# Side-chain changes in a minibinder against Cu-Zn superoxide dismutase

Target, Cu-Zn superoxide dismutase: MKTLATLLAVAATALAQHGLHSTCELAPDAEGGPDGVSGTLDFLQKTERDPVHVTGAVYGLTPGKHGFHIHSAGVVGADCSSAGGHFNPDGFDHGAPTSDFRHVGDLGNIDADLNGTAVVDIMDTTISLYDLERNITGRAVVVHALEDDLGLGGDEGSLATGNAGARVACCTITERGF

Starting design, a 63-residue helical minibinder: QQNLMKEAQKVLSGISDDEGKKEEIRKFMKKYQKMLRKSKDPEEKAELKSVMFELLRMKYALQ

Structure prediction before any mutation:
């Protein structure tokens, strides 16, 4: 049974080295999202105690900062409004990624260059692919038209959404198969 | 601070199911975050954060 024991050991080692992986293929909002917005995002978490590494790129954005959030529900029919509100299982106000008490989905801004490309490289300790309460798989990424004020705008909109405006693109976060 | 935690624990002790407890903790978190936002006293802020972290830990310990 040496071969079986070897296969089990290799599988366990491979899982420990790779962690859990999810992906999200951005598409424009059906209700007037810019036609050229696209991108693929990857979420990797090596262990339950490690940050989630969010990587990828978003294309077709207006130059500048765009709110970038996890919303509570998956997308239905390319309708970004179907994703619901920010993923907020803990009941906090909207905040920056570095805030102690934020929406779990509060990933801040991505920054599109003059060509409309935003490179995404975020290490976040609040979202999870392991934890049941903070798990983002099956939920949505939403890219917003405007800059997220990170909860610092001084009004109710800031504490709710960061005043990031319309939802221009979204995707459902799905587990990446082996 | 101790009064806030004692009040929360008293309400939670009257709830028999974990989902009910989670929802009450969420309501306390919203209330306390509002207080934290309005506070101008660093020691009051630190104490509110301490209570909020403890309640959050309790929520994650529930099934």
């Amino acid at each position: 049974m040496k071969t079986l024991a070897t296969l089990l050991a290799v599988a366990a080692t491979a899982l420990a080295q790779h962690g859990l992986h999810s992906t999200c293929e951005l598409a424009p909002d059906a209700e007037g999202g810019p036609d050229g917005v696209s991108g693929t995002l990857d979420f990797l978490q090596k262990t339950e105690r490690d940050p989630v590494h969010v990587t990828g790129a978003v294309y077709g954005l207006t130059p500048g900062k765009h709110g970038f959030h996890i919303h509570s529900a998956g997308v239905v029919g390319a309708d970004c409004s179907s994703a619901g509100g920010h993923f907020n299982p803990d009941g906090f106000d909207h905040g920056a990624p570095t805030s102690d008490f934020r929406h779990v989905g509060d990933l801040g801004n991505i920054d599109a260059d003059l060509n409309g490309t935003a490179v995404v490289d975020i290490m976040d300790t609040t979202i999870s692919l392991y934890d049941l309460e903070r798990n983002i798989t099956g939920r949505a990424v939403v890219v917003h038209a405007l800059e997220d004020d990170l909860g610092l705008g001084g009004d109710e909109g800031s504490l709710a959404t960061g005043n990031a405006g319309a939802r221009v693109a979204c995707c459902t976060i799905t587990e990446r198969g082996f | 601070q101790q009064n806030l935690m004692k009040e929360a624990q008293k309400v939670l002790s009257g709830i028999s199911d974990d989902e009910g407890k989670k929802e009450e903790i969420r309501k306390f978190m919203k209330k306390y975050q509002k207080m934290l936002r309005k506070s101008k006293d660093p020691e009051e802020k630190a104490e509110l954060k301490s209570v909020m972290f403890e309640l959050l830990r309790m929520k994650y310990a529930l099934q």

The site lies mostly in target loops, at Asn88 to Asp93, Asp100, Phe101, Glu133 and Arg134, with Glu156 and Leu159 contributed by a helix. Every structure and outcome described here is computed, and none is measured. The starting design, which cannot be placed on the target with confidence, serves as the initial running best.

## Binder helices 2 and 3

The first candidate combines Arg37Tyr in binder helix 2 with Lys59Ala in helix 3; neither original residue has contacts that can be assigned. Predicted binding is reduced. The placement remains uncertain, so the structure offers no explanation, although losing positive charge may be unhelpful near an acidic site.

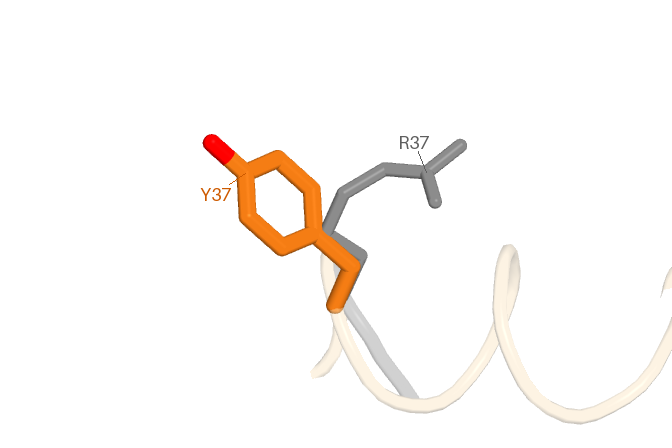
Arg37Tyr, with no target residue near enough to draw; in all close-ups the old side chain is gray, the new one orange and target residues blue. Throughout, dashed lines are the polar contacts of just the one model drawn; only those that persist from model to model count as bonds in the text.

Lys22Gln and Arg26Glu alter helix 2 residues that likewise have no known partners. Predicted binding is essentially unchanged. This candidate also lacks a reliable pose and is set aside.

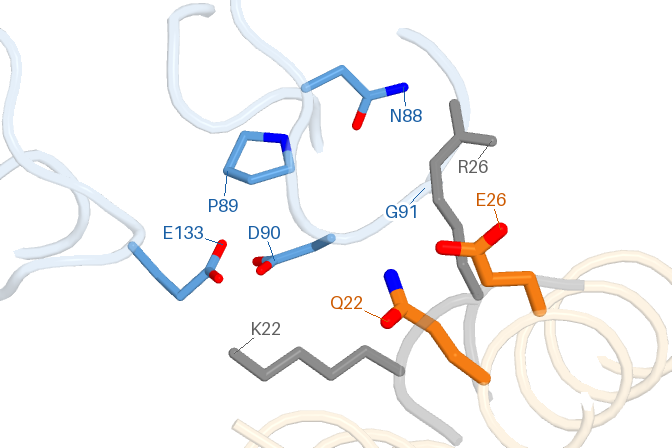
Arg26Glu and Lys22Gln, with target Asn88 to Gly91 and Glu133.

Phe53Lys replaces a helix 3 aromatic residue, its contacts undefined, with a flexible cation. The candidate scores about level with the running best and is not kept. Without a settled binding mode, this says little about what the position needs.

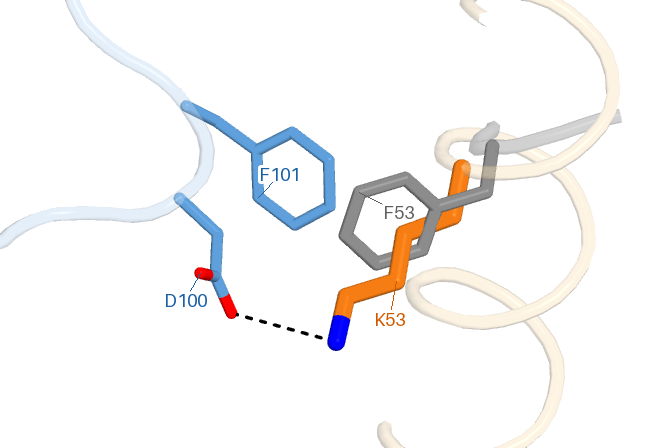
Phe53Lys, with target Asp100 and Phe101.

## Binder positions facing target Phe92 and Phe101

Met52Phe puts a rigid ring in place of a helix 3 methionine with no assignable contacts. The candidate is inferior by the score. Its position on the target is still unresolved, leaving the cause open.

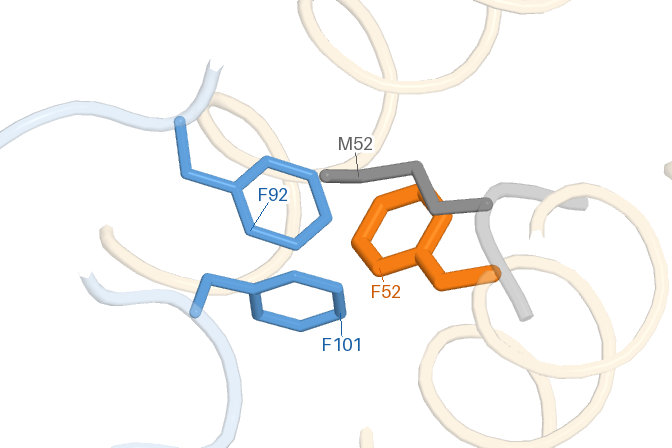
Met52Phe, with target Phe92 and Phe101.

Met52Ile substitutes a branched aliphatic side chain for the same methionine. Predicted binding is improved, and the change enters the running best. A credible pose now emerges, in which binder Ile52 rests against target Phe92 and Phe101. Compact and conformationally restricted, isoleucine probably fits these rings better than flexible methionine or bulky phenylalanine.

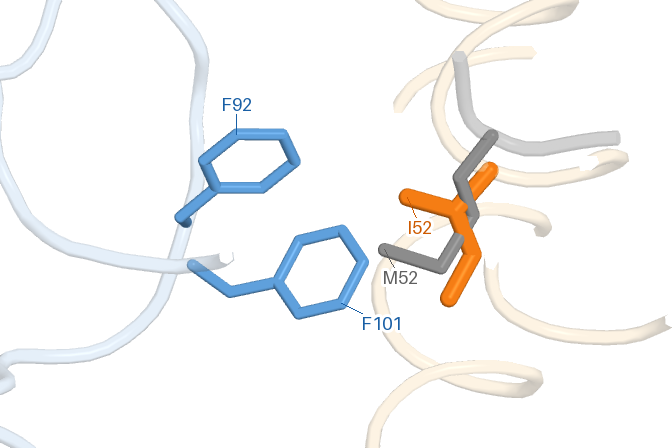
Met52Ile, with target Phe92 and Phe101.

Ile52Leu is next paired with Leu56Tyr. In the running best, Ile52 touches both target phenylalanines, while Leu56 lies against target Asp90 and Phe92. The modelled interface deteriorates sharply, and the pose is no longer reliable. Shifted branching at 52, added bulk at 56, or both could spoil the fit.

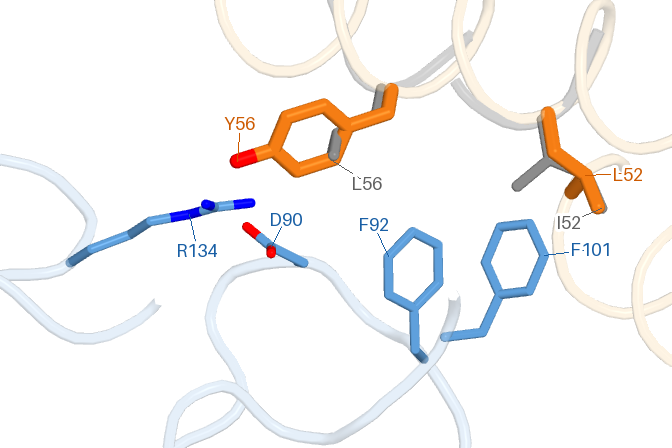
Leu56Tyr and Ile52Leu, overlaid on the earlier pose, with target Asp90, Phe92, Phe101 and Arg134.

Lys30Arg and Phe53Tyr act on a lysine that forms a salt bridge with target Asp93 and a ring that contacts target Phe92, Asp100 and Phe101. Predicted binding is much stronger, and both changes are carried forward. Arg30 preserves the salt bridge. Tyr53 leaves Phe92 but stays against Asp100 and Phe101, adding a hydrogen bond to Asp100. Elsewhere, binder Lys22 pairs with target Glu133, and binder Arg26 and Met29 reach target Asp90, while binder Lys59 and Tyr60 lose contacts with that loop. A hydroxyl plausibly suits the boundary between aromatic and acidic surface, but this candidate cannot apportion the gain.

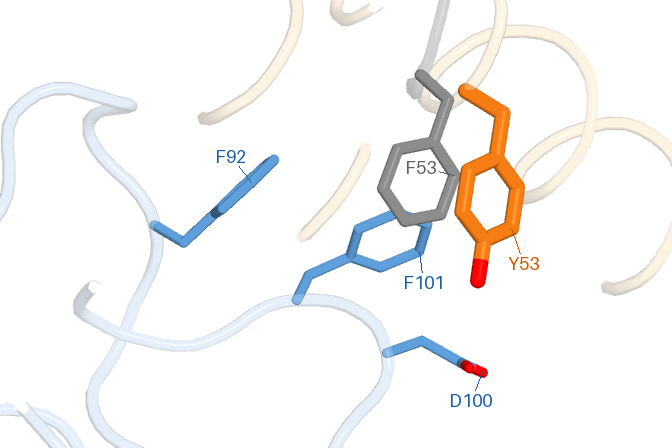
Phe53Tyr, with target Phe92, Asp100 and Phe101.

## Around target Asp93 and Glu133

Lys34Arg changes a helix 2 residue that has no persistent contact with the target. The candidate scores above the running best and replaces it. Arg34 forms a salt bridge with target Asp93 and lies against target Leu159, while binder Arg30 and Arg37 give up their own bridges to Asp93. The longer reach and flat guanidinium group of arginine probably let it engage both the carboxylate and the nonpolar surface nearby.

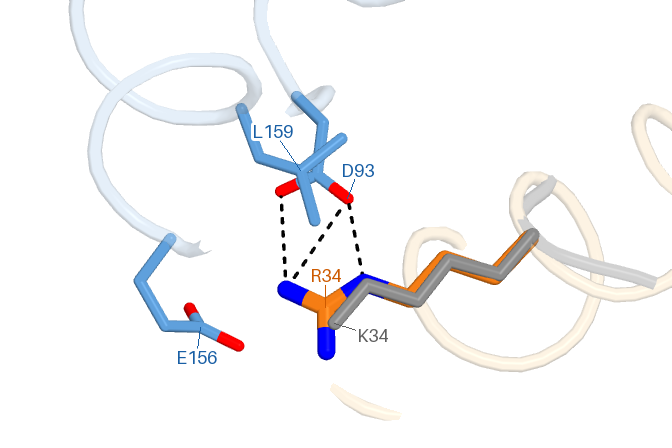
Lys34Arg, with target Asp93, Glu156 and Leu159.

Ile52Met and Tyr60Leu replace the isoleucine on the target phenylalanines and a tyrosine that hydrogen-bonds to target Asp90 and touches Glu133. Predicted binding is weaker. Met52 still meets both rings, whereas Leu60 contacts target Arg134 instead of the acidic residues. Salt bridges rearrange, and the one from binder Lys49 to target Asp100 disappears. The result agrees with the earlier preference for isoleucine over methionine, though Leu60 may also contribute.

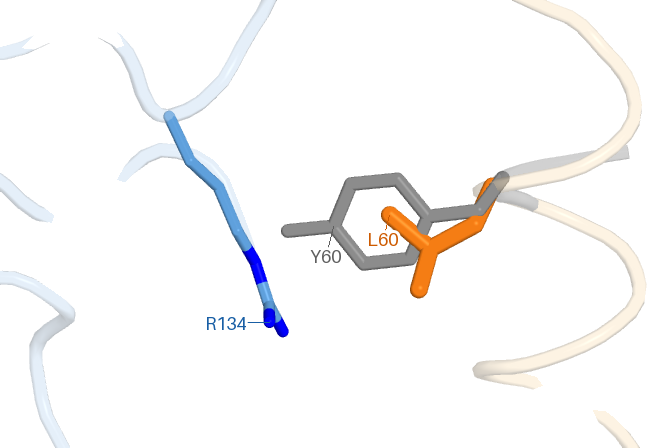
Tyr60Leu, with target Arg134.

Arg34Asn shortens the binder side chain that engages target Asp93 and Leu159. The candidate scores far below the running best. Asn34 makes no lasting contact, and binder Arg26 and Arg30 both lose hold of target Gly91. Binder Arg37 takes up a bridge to Asp93, evidently without compensating. Since lysine is also inferior here, arginine's shape and reach seem to matter along with its charge.

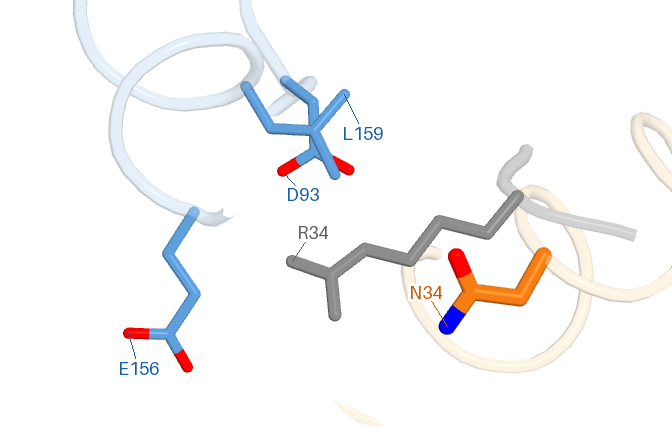
Arg34Asn, with target Asp93, Glu156 and Leu159.

Leu36Val trims a binder residue lying on target Phe101, and the accompanying Tyr60Phe removes the hydroxyl that bonds to target Asp90. Predicted binding is largely unchanged, so the running best stands. Val36 has no regular partner, and Phe60 turns to target Arg134. New salt bridges, from binder Arg37 to target Asp93 and binder Lys59 to target Glu133, may offset the losses. Neither original contact appears indispensable.

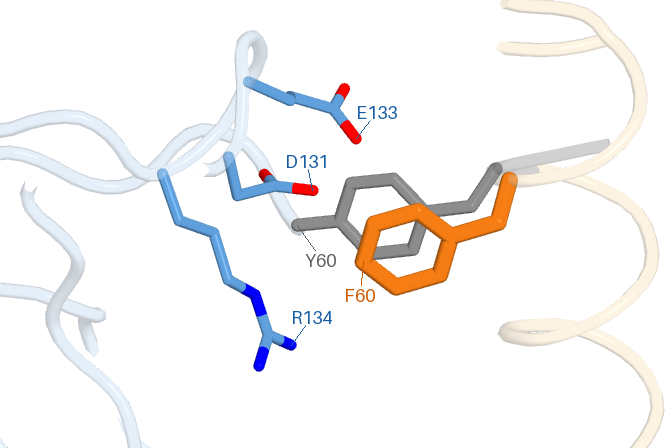
Tyr60Phe, with target Asp131, Glu133 and Arg134.

## The target loop from Asp90 to Phe101

Leu36Met and Leu56Phe alter the binder leucines that touch, respectively, target Phe101 and target Asp90 and Phe92. Predicted binding is greatly reduced. Both replacements keep those partners, but binder Lys59 and Tyr60 lose contacts with Asp90, and binder Arg37 loses a hydrogen bond to the backbone of target Gly151. A ring at 56 might push the end of helix 3 away, although Met36 cannot be excluded as a cause.

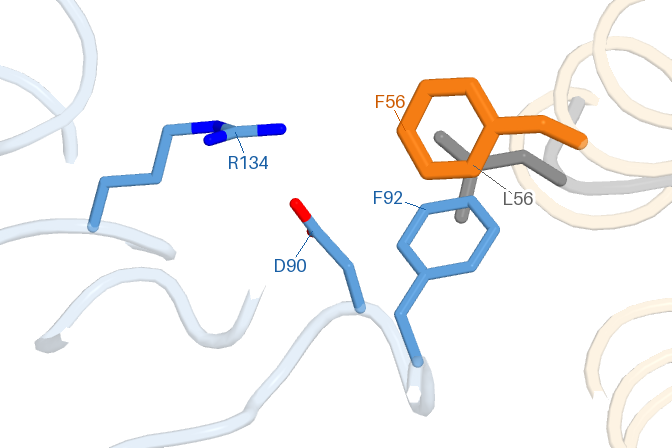
Leu56Phe, with target Asp90, Phe92 and Arg134.

Gln33Glu is tested together with Tyr53Phe. Binder Gln33 lies against target Phe92, Asp93 and Phe101 and hydrogen-bonds to the backbones of the latter two; Tyr53 at this stage touches Phe101. The candidate is markedly inferior by the score, and no dependable pose remains. Glutamate lacks the amide hydrogen-bond donor and brings negative charge next to Asp93, a plausible cause, but the simultaneous loss of the tyrosine hydroxyl may matter too.

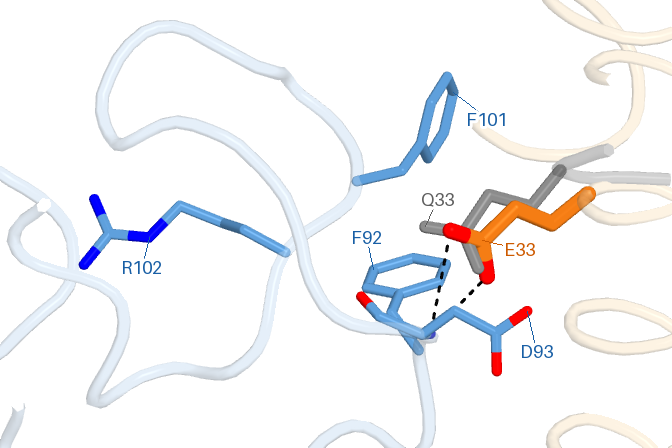
Gln33Glu, with target Phe92, Asp93, Phe101 and Arg102.

Leu56Phe is then made alone, replacing the leucine on target Asp90 and Phe92. Predicted binding is much weaker. Phe56 contacts only Asp90, and binder Lys59 and Tyr60 again lose their contacts with that residue. This change is therefore sufficient for a large penalty. Every candidate with an aromatic residue at 56 fares badly, suggesting that the space accommodates leucine but not a ring.

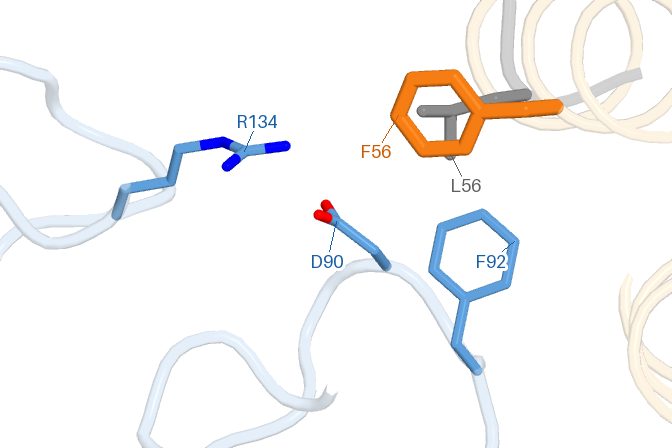
Leu56Phe, with target Asp90, Phe92 and Arg134.

Met29Leu exchanges a helix 2 residue that rests on target Phe92. There is no appreciable change in predicted binding, and methionine is retained. Leu29 touches both Phe92 and Asp90. Binder Arg26, Arg37 and Lys59 gain salt bridges while Arg30 loses contacts, so the rearrangements may roughly cancel. Either aliphatic side chain seems adequate.

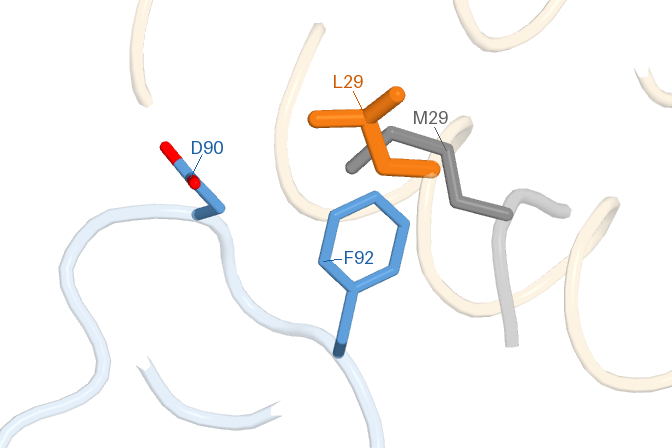
Met29Leu, with target Asp90 and Phe92.

## The interface rim

Glu47Arg reverses the charge of a helix 3 residue with no stable target contact, and Gln63Asn shortens the binder's terminal residue, which only grazes target Glu133. The modelled interface improves, and both changes join the running best. Neither new side chain holds a contact, so direct interactions do not explain the gain. Elsewhere, binder Arg30 and Arg37 regain salt bridges with target Asp93, and binder Met29 returns to target Asp90. A more positive binder may complement the acidic site at long range, but the two changes are not separated.

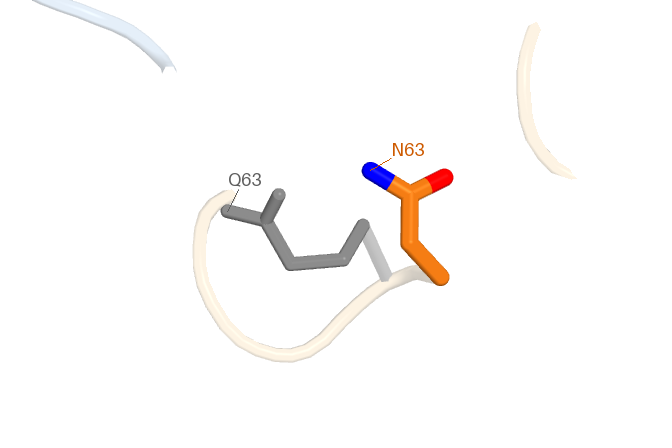
Gln63Asn, with no target residue near enough to draw.

Glu23Asp shortens a binder residue without a consistent partner, while Arg30Lys replaces an arginine that bridges to target Asp93 and hydrogen-bonds to the backbone of target Gly91. The candidate scores on a par with the running best and is not adopted. Asp23 stays out of contact, and Lys30 keeps the salt bridge without the backbone bond. Either cation appears to serve, which hints that Tyr53 supplies most of the earlier joint gain with Arg30.

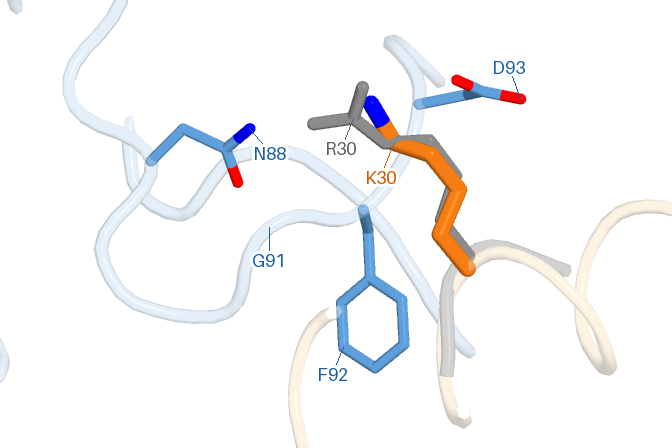
Arg30Lys, with target Asn88, Gly91, Phe92 and Asp93.

## The complex and its requirements

The best design overall carries Lys30Arg, Lys34Arg, Glu47Arg, Met52Ile, Phe53Tyr and Gln63Asn. It has a confidently modelled interface, and its predicted binding is far stronger than that of the starting design.

Final sequence: QQNLMKEAQKVLSGISDDEGKKEEIRKFMRKYQRMLRKSKDPEEKARLKSVIYELLRMKYALN

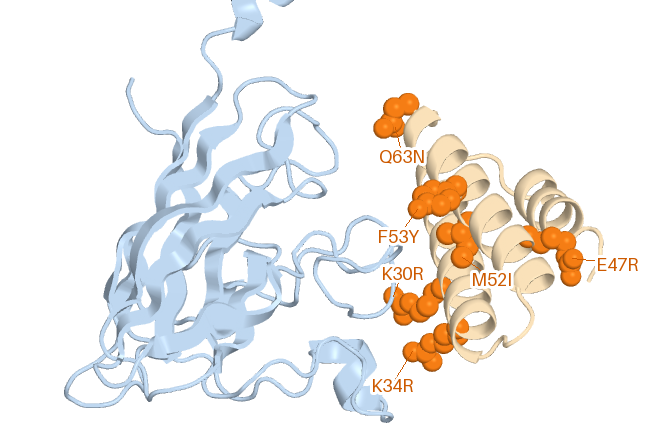
The whole final complex, with the target pale blue, the binder pale orange and side chains that differ from the start as orange spheres.

The predictions favor a closely fitted nonpolar core over target Phe92 and Phe101. On the binder, this means isoleucine at 52, leucine at 56 beside target Asp90 and probably tyrosine at 53, although its hydrogen bond to target Asp100 does not persist. Glutamine at 33 adds hydrogen bonds to the target backbone. Positions 29, 36 and 60 appear tolerant of conservative changes.

Around the core, the predictions favor positive side chains facing the target's carboxylates. The clearest preference is for binder Arg34, which pairs with target Asp93 and Glu156 in the final model. Binder Arg37 and either arginine or lysine at 30 also engage Asp93, while binder Lys49 meets target Asp100 and binder Lys59 meets target Asp90 and Glu133. The models disfavor aromatic rings at 52 or 56, methionine at 52 and a short neutral residue at 34. Negative charge at 33 also seems best avoided, though that evidence comes from a paired change.